Side-chain swaps in a minibinder against a DUF4258 protein

The target is a DUF4258 domain-containing protein from Cyanophyceae, or one domain of it: MRVETQFLTPTEIGRELEKLTSKKMSGMQVNRILQEIKLQRKVANVWEPTILGRGLSIILPYTGKNNYSGFQVKWSTDVIGLIKYHIESDA

The starting design is a minibinder of 69 residues: HEKFETYVFLLKIKDKKGRSVQVTFTNDIKASKGARKEAESLGKERKDHFKKLFGDKVTIEMFKLPANQ

Backbone model:
Amino acid sequence: MRVETQFLTPTEIGRELEKLTSKKMSGMQVNRILQEIKLQRKVANVWEPTILGRGLSIILPYTGKNNYSGFQVKWSTDVIGLIKYHIESDA
Amino acid sequence: HEKFETYVFLLKIKDKKGRSVQVTFTNDIKASKGARKEAESLGKERKDHFKKLFGDKVTIEMFKLPANQ
């Protein structure tokens, strides 16, 4: 059923949205929309989830040689529907 | 070292035209005497936020997952 949740990068979410809407959607545009609906914010030129968005995201360590070098944010596929709902509501 | 309790929130938004979306939030909250109250407050905050954002009917259900996995 819907027990398993897949997490995607903003770029991957944009690709899924393009399939659904027939409009190009970049990862940058996805990040801007996530900010507009208050699920993330930009801090020191890095995107981070807000408290509202942490339940829809995971933060994965980026593994480099020998040591971790940073983190990346991925978003639940449920975000795709939420973004689409937001875009359509503005129309 | 630290223990967490996992809470799942099932949020539904429905407009007057019959359009709907369902979103599942999952949060790990540090285990404590106040963890459930913190989770309930977070659920209310999300419900209020999306109601304000879209102006549509929003419902939310919360439940705690079993800890011993």

The site is largely helical. The binder's second strand runs past the target's Gly55 and Leu56 loop and its Asp78, Gly81, Leu82 and Tyr85, while the binder's helix meets target Ile37, Lys38, Leu52 and the surface from Leu82 to Ser89. All structures and outcomes here are computed predictions, untested by experiment. Each variant is compared with the reference, the best design so far, which is initially the starting sequence.

The first variant has leucine in place of Phe25, a second-strand residue lying against target Gly55 and Leu56. Computed binding goes down sharply. The binder can no longer be placed reliably, suggesting that a flat ring covers the backbone at this glycine better than a branched side chain does.

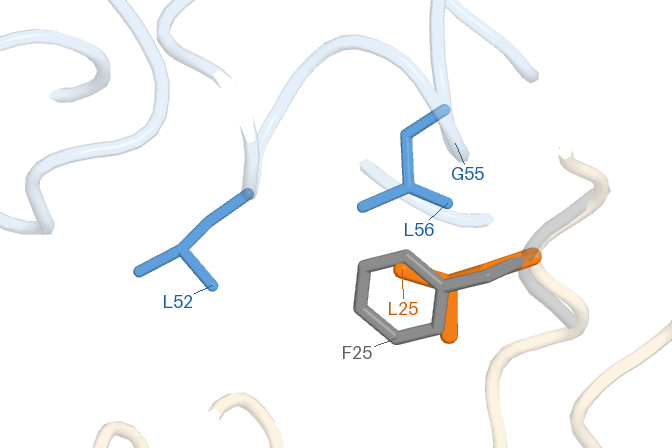
Leucine (orange) in place of Phe25 (gray), with target Leu52, Gly55 and Leu56 in blue. Dashes in these pictures mark polar contacts in a single prediction; the text goes by what most predictions agree on, which may be fewer bonds.

In the helix, alanine in place of Phe54 removes a ring touching target Leu82, Tyr85, His86 and Ser89. This variant is far inferior by the score. No dependable bound arrangement emerges, probably because a methyl group leaves that broad patch uncovered.

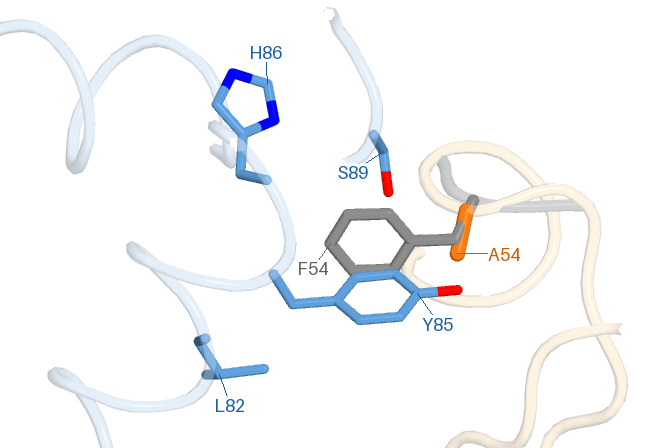
Alanine in place of Phe54, with target Leu82, Tyr85, His86 and Ser89.

Tyrosine in place of Phe25 adds a hydroxyl to the ring over target Gly55 and Leu56. Computed binding is essentially unchanged, and phenylalanine stays. Tyrosine keeps the loop contacts and hydrogen-bonds to the backbone of target Leu52, so the ring appears to matter more than the added bond.

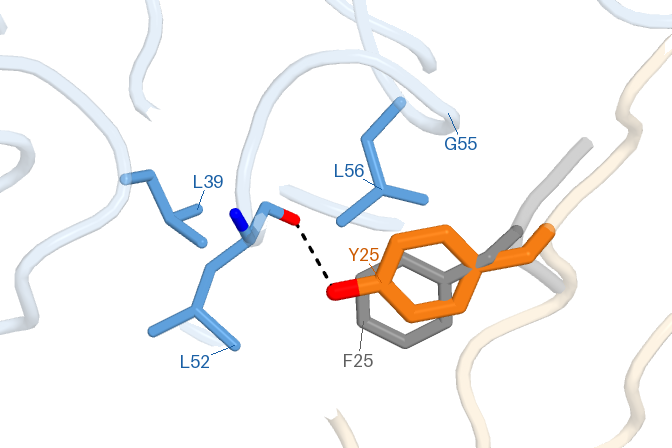
Tyrosine in place of Phe25, with target Leu39, Leu52, Gly55 and Leu56.

Methionine in place of Phe54 offers a flexible chain where the ring meets target Leu82, Tyr85, His86 and Ser89. It underperforms badly in silico. The binder's placement is again uncertain, which suggests that hydrophobicity without aromatic shape is insufficient here.

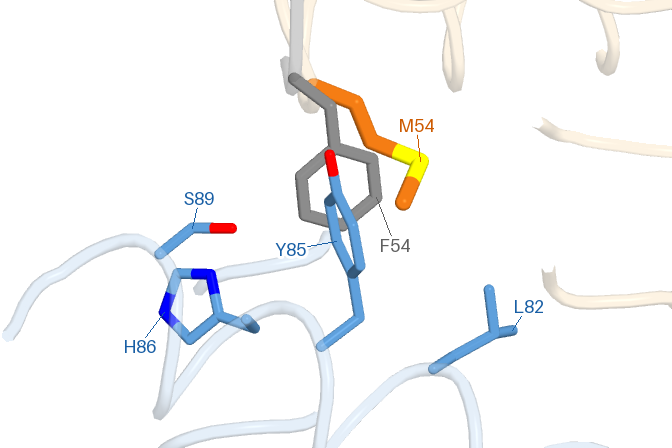
Methionine in place of Phe54, with target Leu82, Tyr85, His86 and Ser89.

Next comes phenylalanine in place of Asp56, a binder loop residue hydrogen-bonded to target Tyr85. Computed binding falls steeply. The model settles on no trustworthy complex; a plausible cause is that the bulky, nonpolar side chain cannot supply the aspartate's bond.

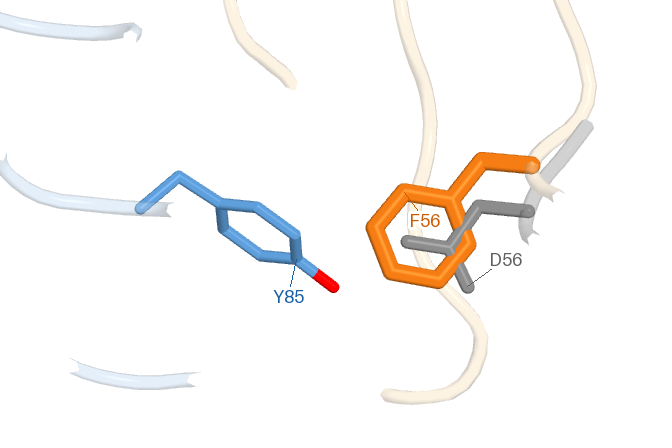
Phenylalanine in place of Asp56, with target Tyr85.

Isoleucine in place of Thr26 alters a strand residue whose backbone hydrogen-bonds to that of target Gly55. The variant outperforms the starting design in silico and becomes the reference. The same bond persists, so the contacts do not explain the gain. Isoleucine may preserve the strand through its beta branching while adding useful nonpolar surface.

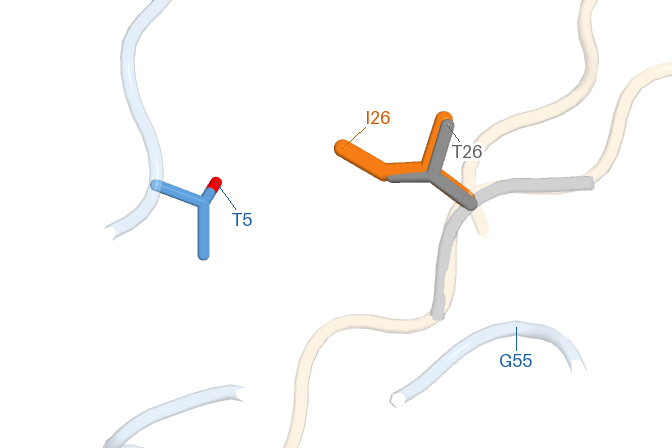
Isoleucine in place of Thr26, with target Thr5 and Gly55.

With Ile26 carried forward, glutamine in place of Asp56 makes the hydrogen-bond partner of target Tyr85 longer and neutral. The result is inferior by the score. Glutamine only grazes that tyrosine, although binder Asp15 now reaches it. Binder Arg19 loses its bonds to target Ser89 and the Tyr85 backbone, and binder Phe54 leaves target Leu82. The short carboxylate may help hold this region in register.

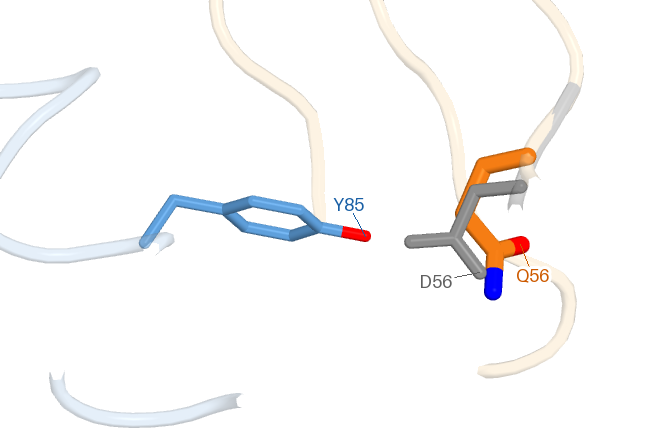
Glutamine in place of Asp56, with target Tyr85.

Leucine in place of Ser20 enlarges a strand residue that only brushes target Tyr85. Computed binding goes down by a wide margin. Leucine finds no lasting partner on the target; binder Asp15 gains contact with target Tyr85, while binder Arg19 loses its bonds to that residue's backbone and to target Ser89. The harm may be indirect, with the extra bulk disturbing its neighbours.

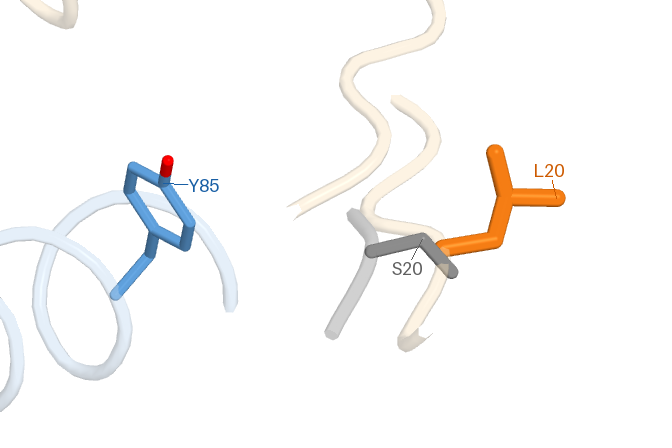
Leucine in place of Ser20, with target Tyr85.

On the first strand, tyrosine in place of Ile13 changes a side chain resting against target Tyr85. The variant is about level by the score and is not kept. The new ring touches target Leu82 and Tyr85 and hydrogen-bonds to the Gly81 backbone. Binder Lys16 also engages target Tyr85, Glu88 and Ser89, but binder Arg19 gives up its Tyr85 contacts and its salt bridge to Glu88, so gains and losses may cancel.

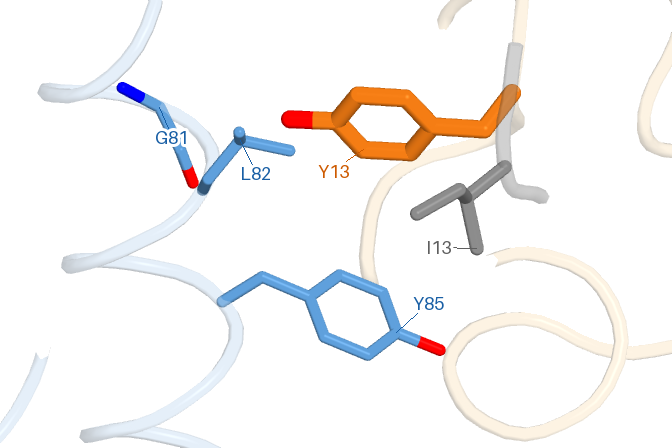
Tyrosine in place of Ile13, with target Gly81, Leu82 and Tyr85.

Lysine in place of Arg19 keeps the charge of a residue that pairs with target Glu88, leans on Tyr85 and hydrogen-bonds to Ser89 and the Tyr85 backbone. Computed binding holds roughly steady, and arginine remains. Lysine retains only the packing against target Tyr85, while binder Ile26 picks up target Val3. The arginine's polar contacts seem dispensable, perhaps because water competes for them, so their loss alone is a weak explanation for other outcomes.

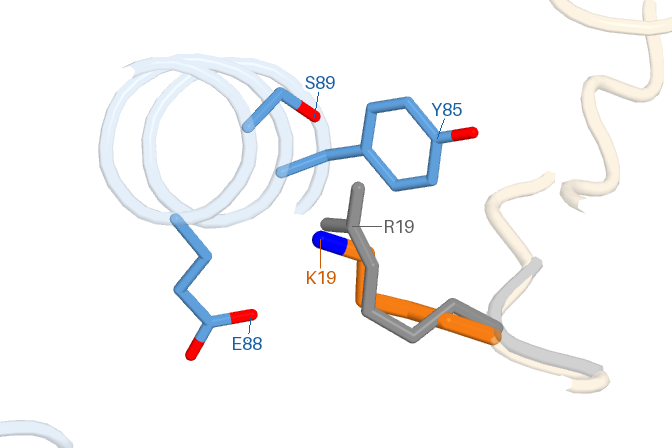
Lysine in place of Arg19, with target Tyr85, Glu88 and Ser89.

Methionine in place of Val21 lengthens a strand side chain nestled against target Gly81, Leu82 and Tyr85. This swap underperforms in silico. Methionine touches the same residues, while binder Arg19 loses its hydrogen bonds to target Tyr85 and Ser89. Valine probably fills the available space already.

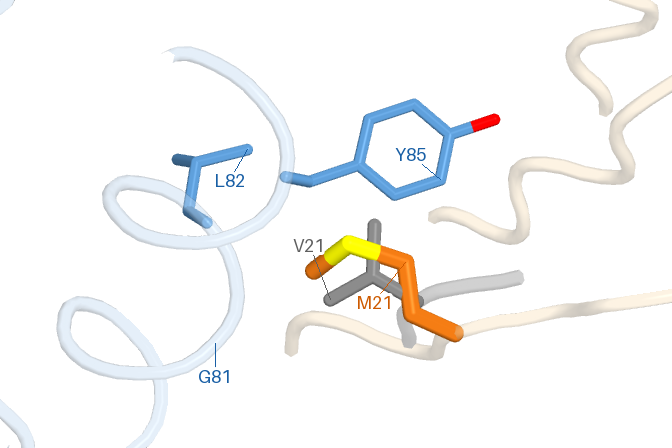
Methionine in place of Val21, with target Gly81, Leu82 and Tyr85.

Leucine in place of Ile13 moves the branch point of a side chain touching target Tyr85. Computed binding goes down. That contact survives, and only the bond from binder Arg19 to the Tyr85 backbone disappears, leaving the result largely unexplained. Leucine's weaker preference for strands, relative to both isoleucine and tyrosine, may contribute.

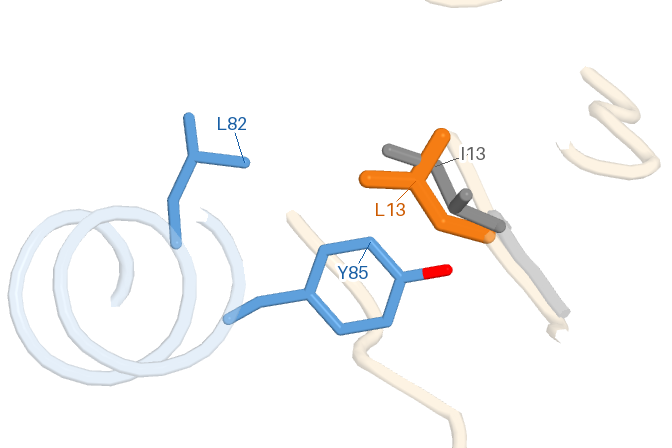
Leucine in place of Ile13, with target Leu82 and Tyr85.

Tryptophan in place of Phe50 widens a ring on the helix that contacts target Leu82. By the score, the variant is greatly inferior. The indole reaches target Ile37 and Leu39 as well, but binder Arg46 loses its bond to the target Leu52 backbone and binder Phe54 parts from target Leu82. The larger ring may wedge the helix out of position.

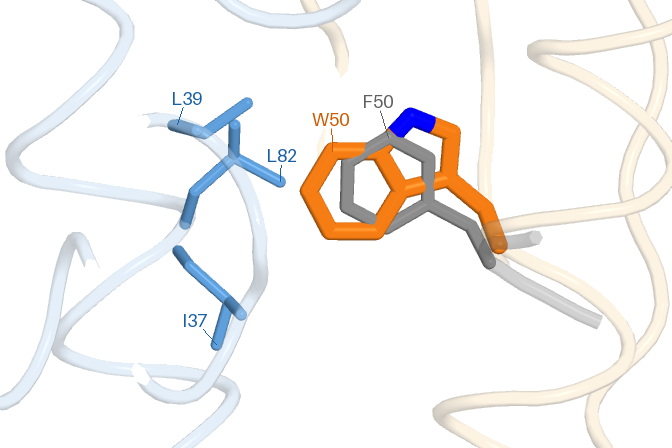
Tryptophan in place of Phe50, with target Ile37, Leu39 and Leu82.

Phenylalanine in place of Val21 brings a ring to the valine's seat against target Gly81, Leu82 and Tyr85. It underperforms the reference in silico. Those contacts remain, but others rearrange: binder Asp15, Val23 and Arg46 gain target Tyr85, Asp78 and Ile51 respectively, while binder Ile13 loses target Tyr85 and binder Arg19 loses its bonds to Tyr85 and Ser89. As with methionine, crowding is the likely cause.

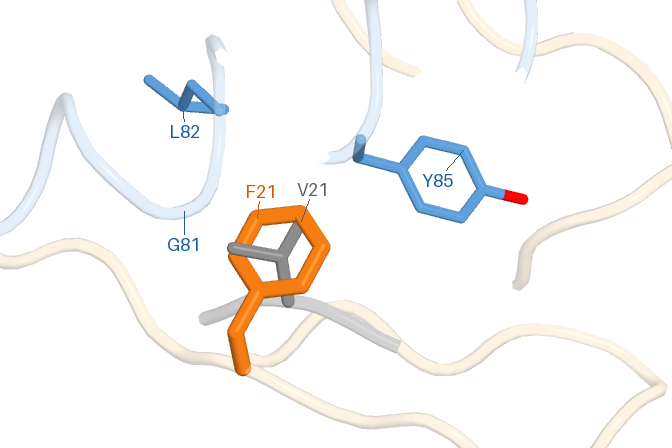
Phenylalanine in place of Val21, with target Gly81, Leu82 and Tyr85.

Glutamate in place of Asp56 extends the acid bonded to target Tyr85 by a methylene group. Computed binding declines. Glutamate scarcely reaches the tyrosine, binder Arg19 loses its bond to that residue's backbone, and binder Phase54 loses target Leu82. Since the charge is conserved, aspartate's length appears to matter.

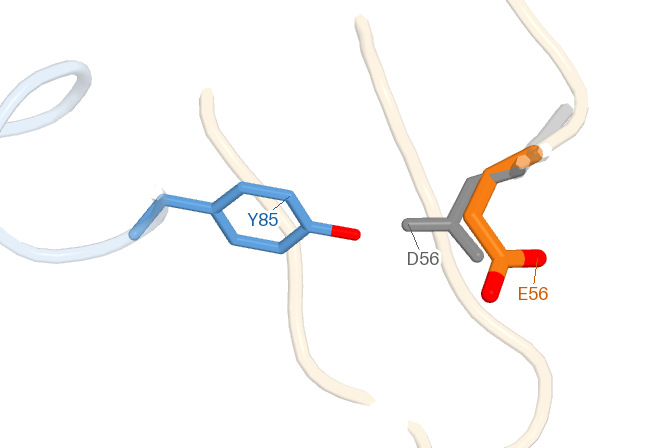
Glutamate in place of Asp56, with target Tyr85.

Tyrosine in place of Phe54 adds a hydroxyl to the ring facing target Leu82, Tyr85, His86 and Ser89. This variant is superior by the score and takes over as the reference. Tyrosine gives up Leu82, keeps the other contacts and hydrogen-bonds to target His86, while binder Phe50 gains target Ile37. The swap likely preserves the aromatic cover that alanine and methionine lack while satisfying a polar neighbour.

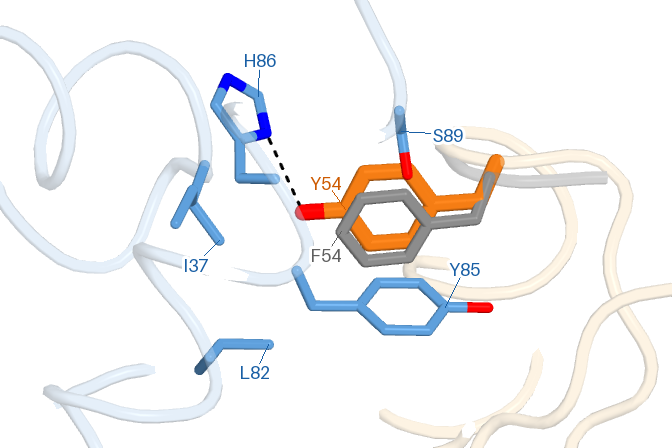
Tyrosine in place of Phe54, with target Ile37, Leu82, Tyr85, His86 and Ser89.

On the background of Ile26 and Tyr54, isoleucine in place of Arg46 removes a helix side chain that lies along target Leu52 and hydrogen-bonds to its backbone. Computed binding goes up, and the swap is kept. Isoleucine hardly meets Leu52, and binder Arg19 loses its bond to the target Tyr85 backbone, so the contacts do not account for the improvement. One possibility is relief from the cost of partly burying a flexible, charged group.

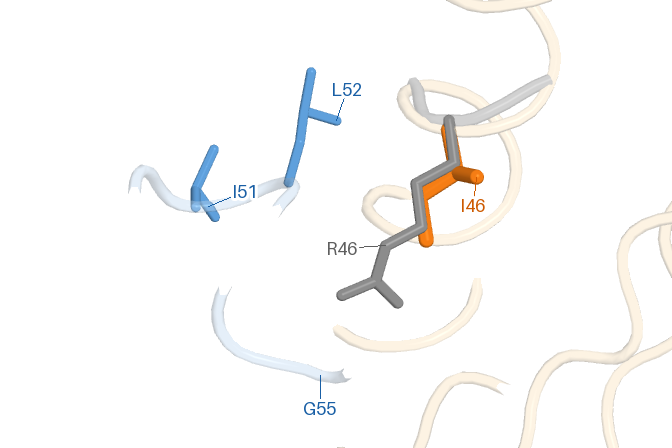
Isoleucine in place of Arg46, with target Ile51, Leu52 and Gly55.

The best design overall combines Ile26, Ile46 and Tyr54. It far outperforms the starting design in silico, and its interface is predicted with confidence.

Its sequence is: HEKFETYVFLLKIKDKKGRSVQVTFINDIKASKGARKEAESLGKEIKDHFKKLYGDKVTIEMFKLPANQ

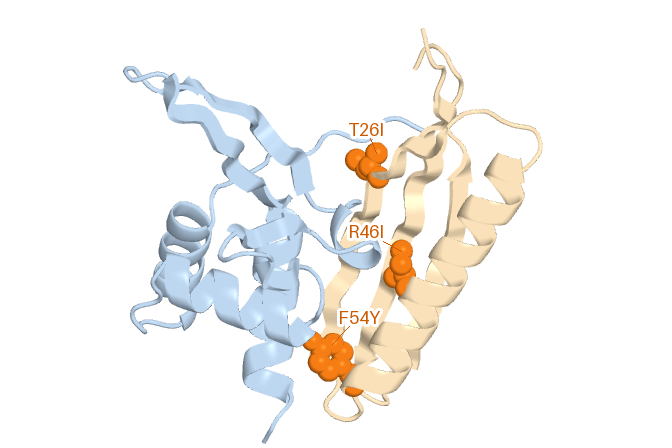
The final complex, with the target pale blue, the binder pale orange and the side chains that differ from the start as orange spheres.

Against this target, the predictions favor a strand held by backbone hydrogen bonds, from binder positions 24 and 26 to target Asp78 and Gly55, alongside closely fitted hydrophobic side chains. Binder position 25 calls for phenylalanine or tyrosine over the target loop, and position 54 for a ring, preferably tyrosine, beside target His86. Binder Val21, Val23 and Phe50 gather around target Leu82, while target Tyr85 is best served by aspartate at binder position 56 and isoleucine or tyrosine at 13. Isoleucine is preferred at binder positions 26 and 46, for uncertain reasons, and either arginine or lysine suits 19. The predictions disfavor removing the rings at 25 and 54, enlarging 20, 21 or 50, lengthening 56, and placing leucine at 13.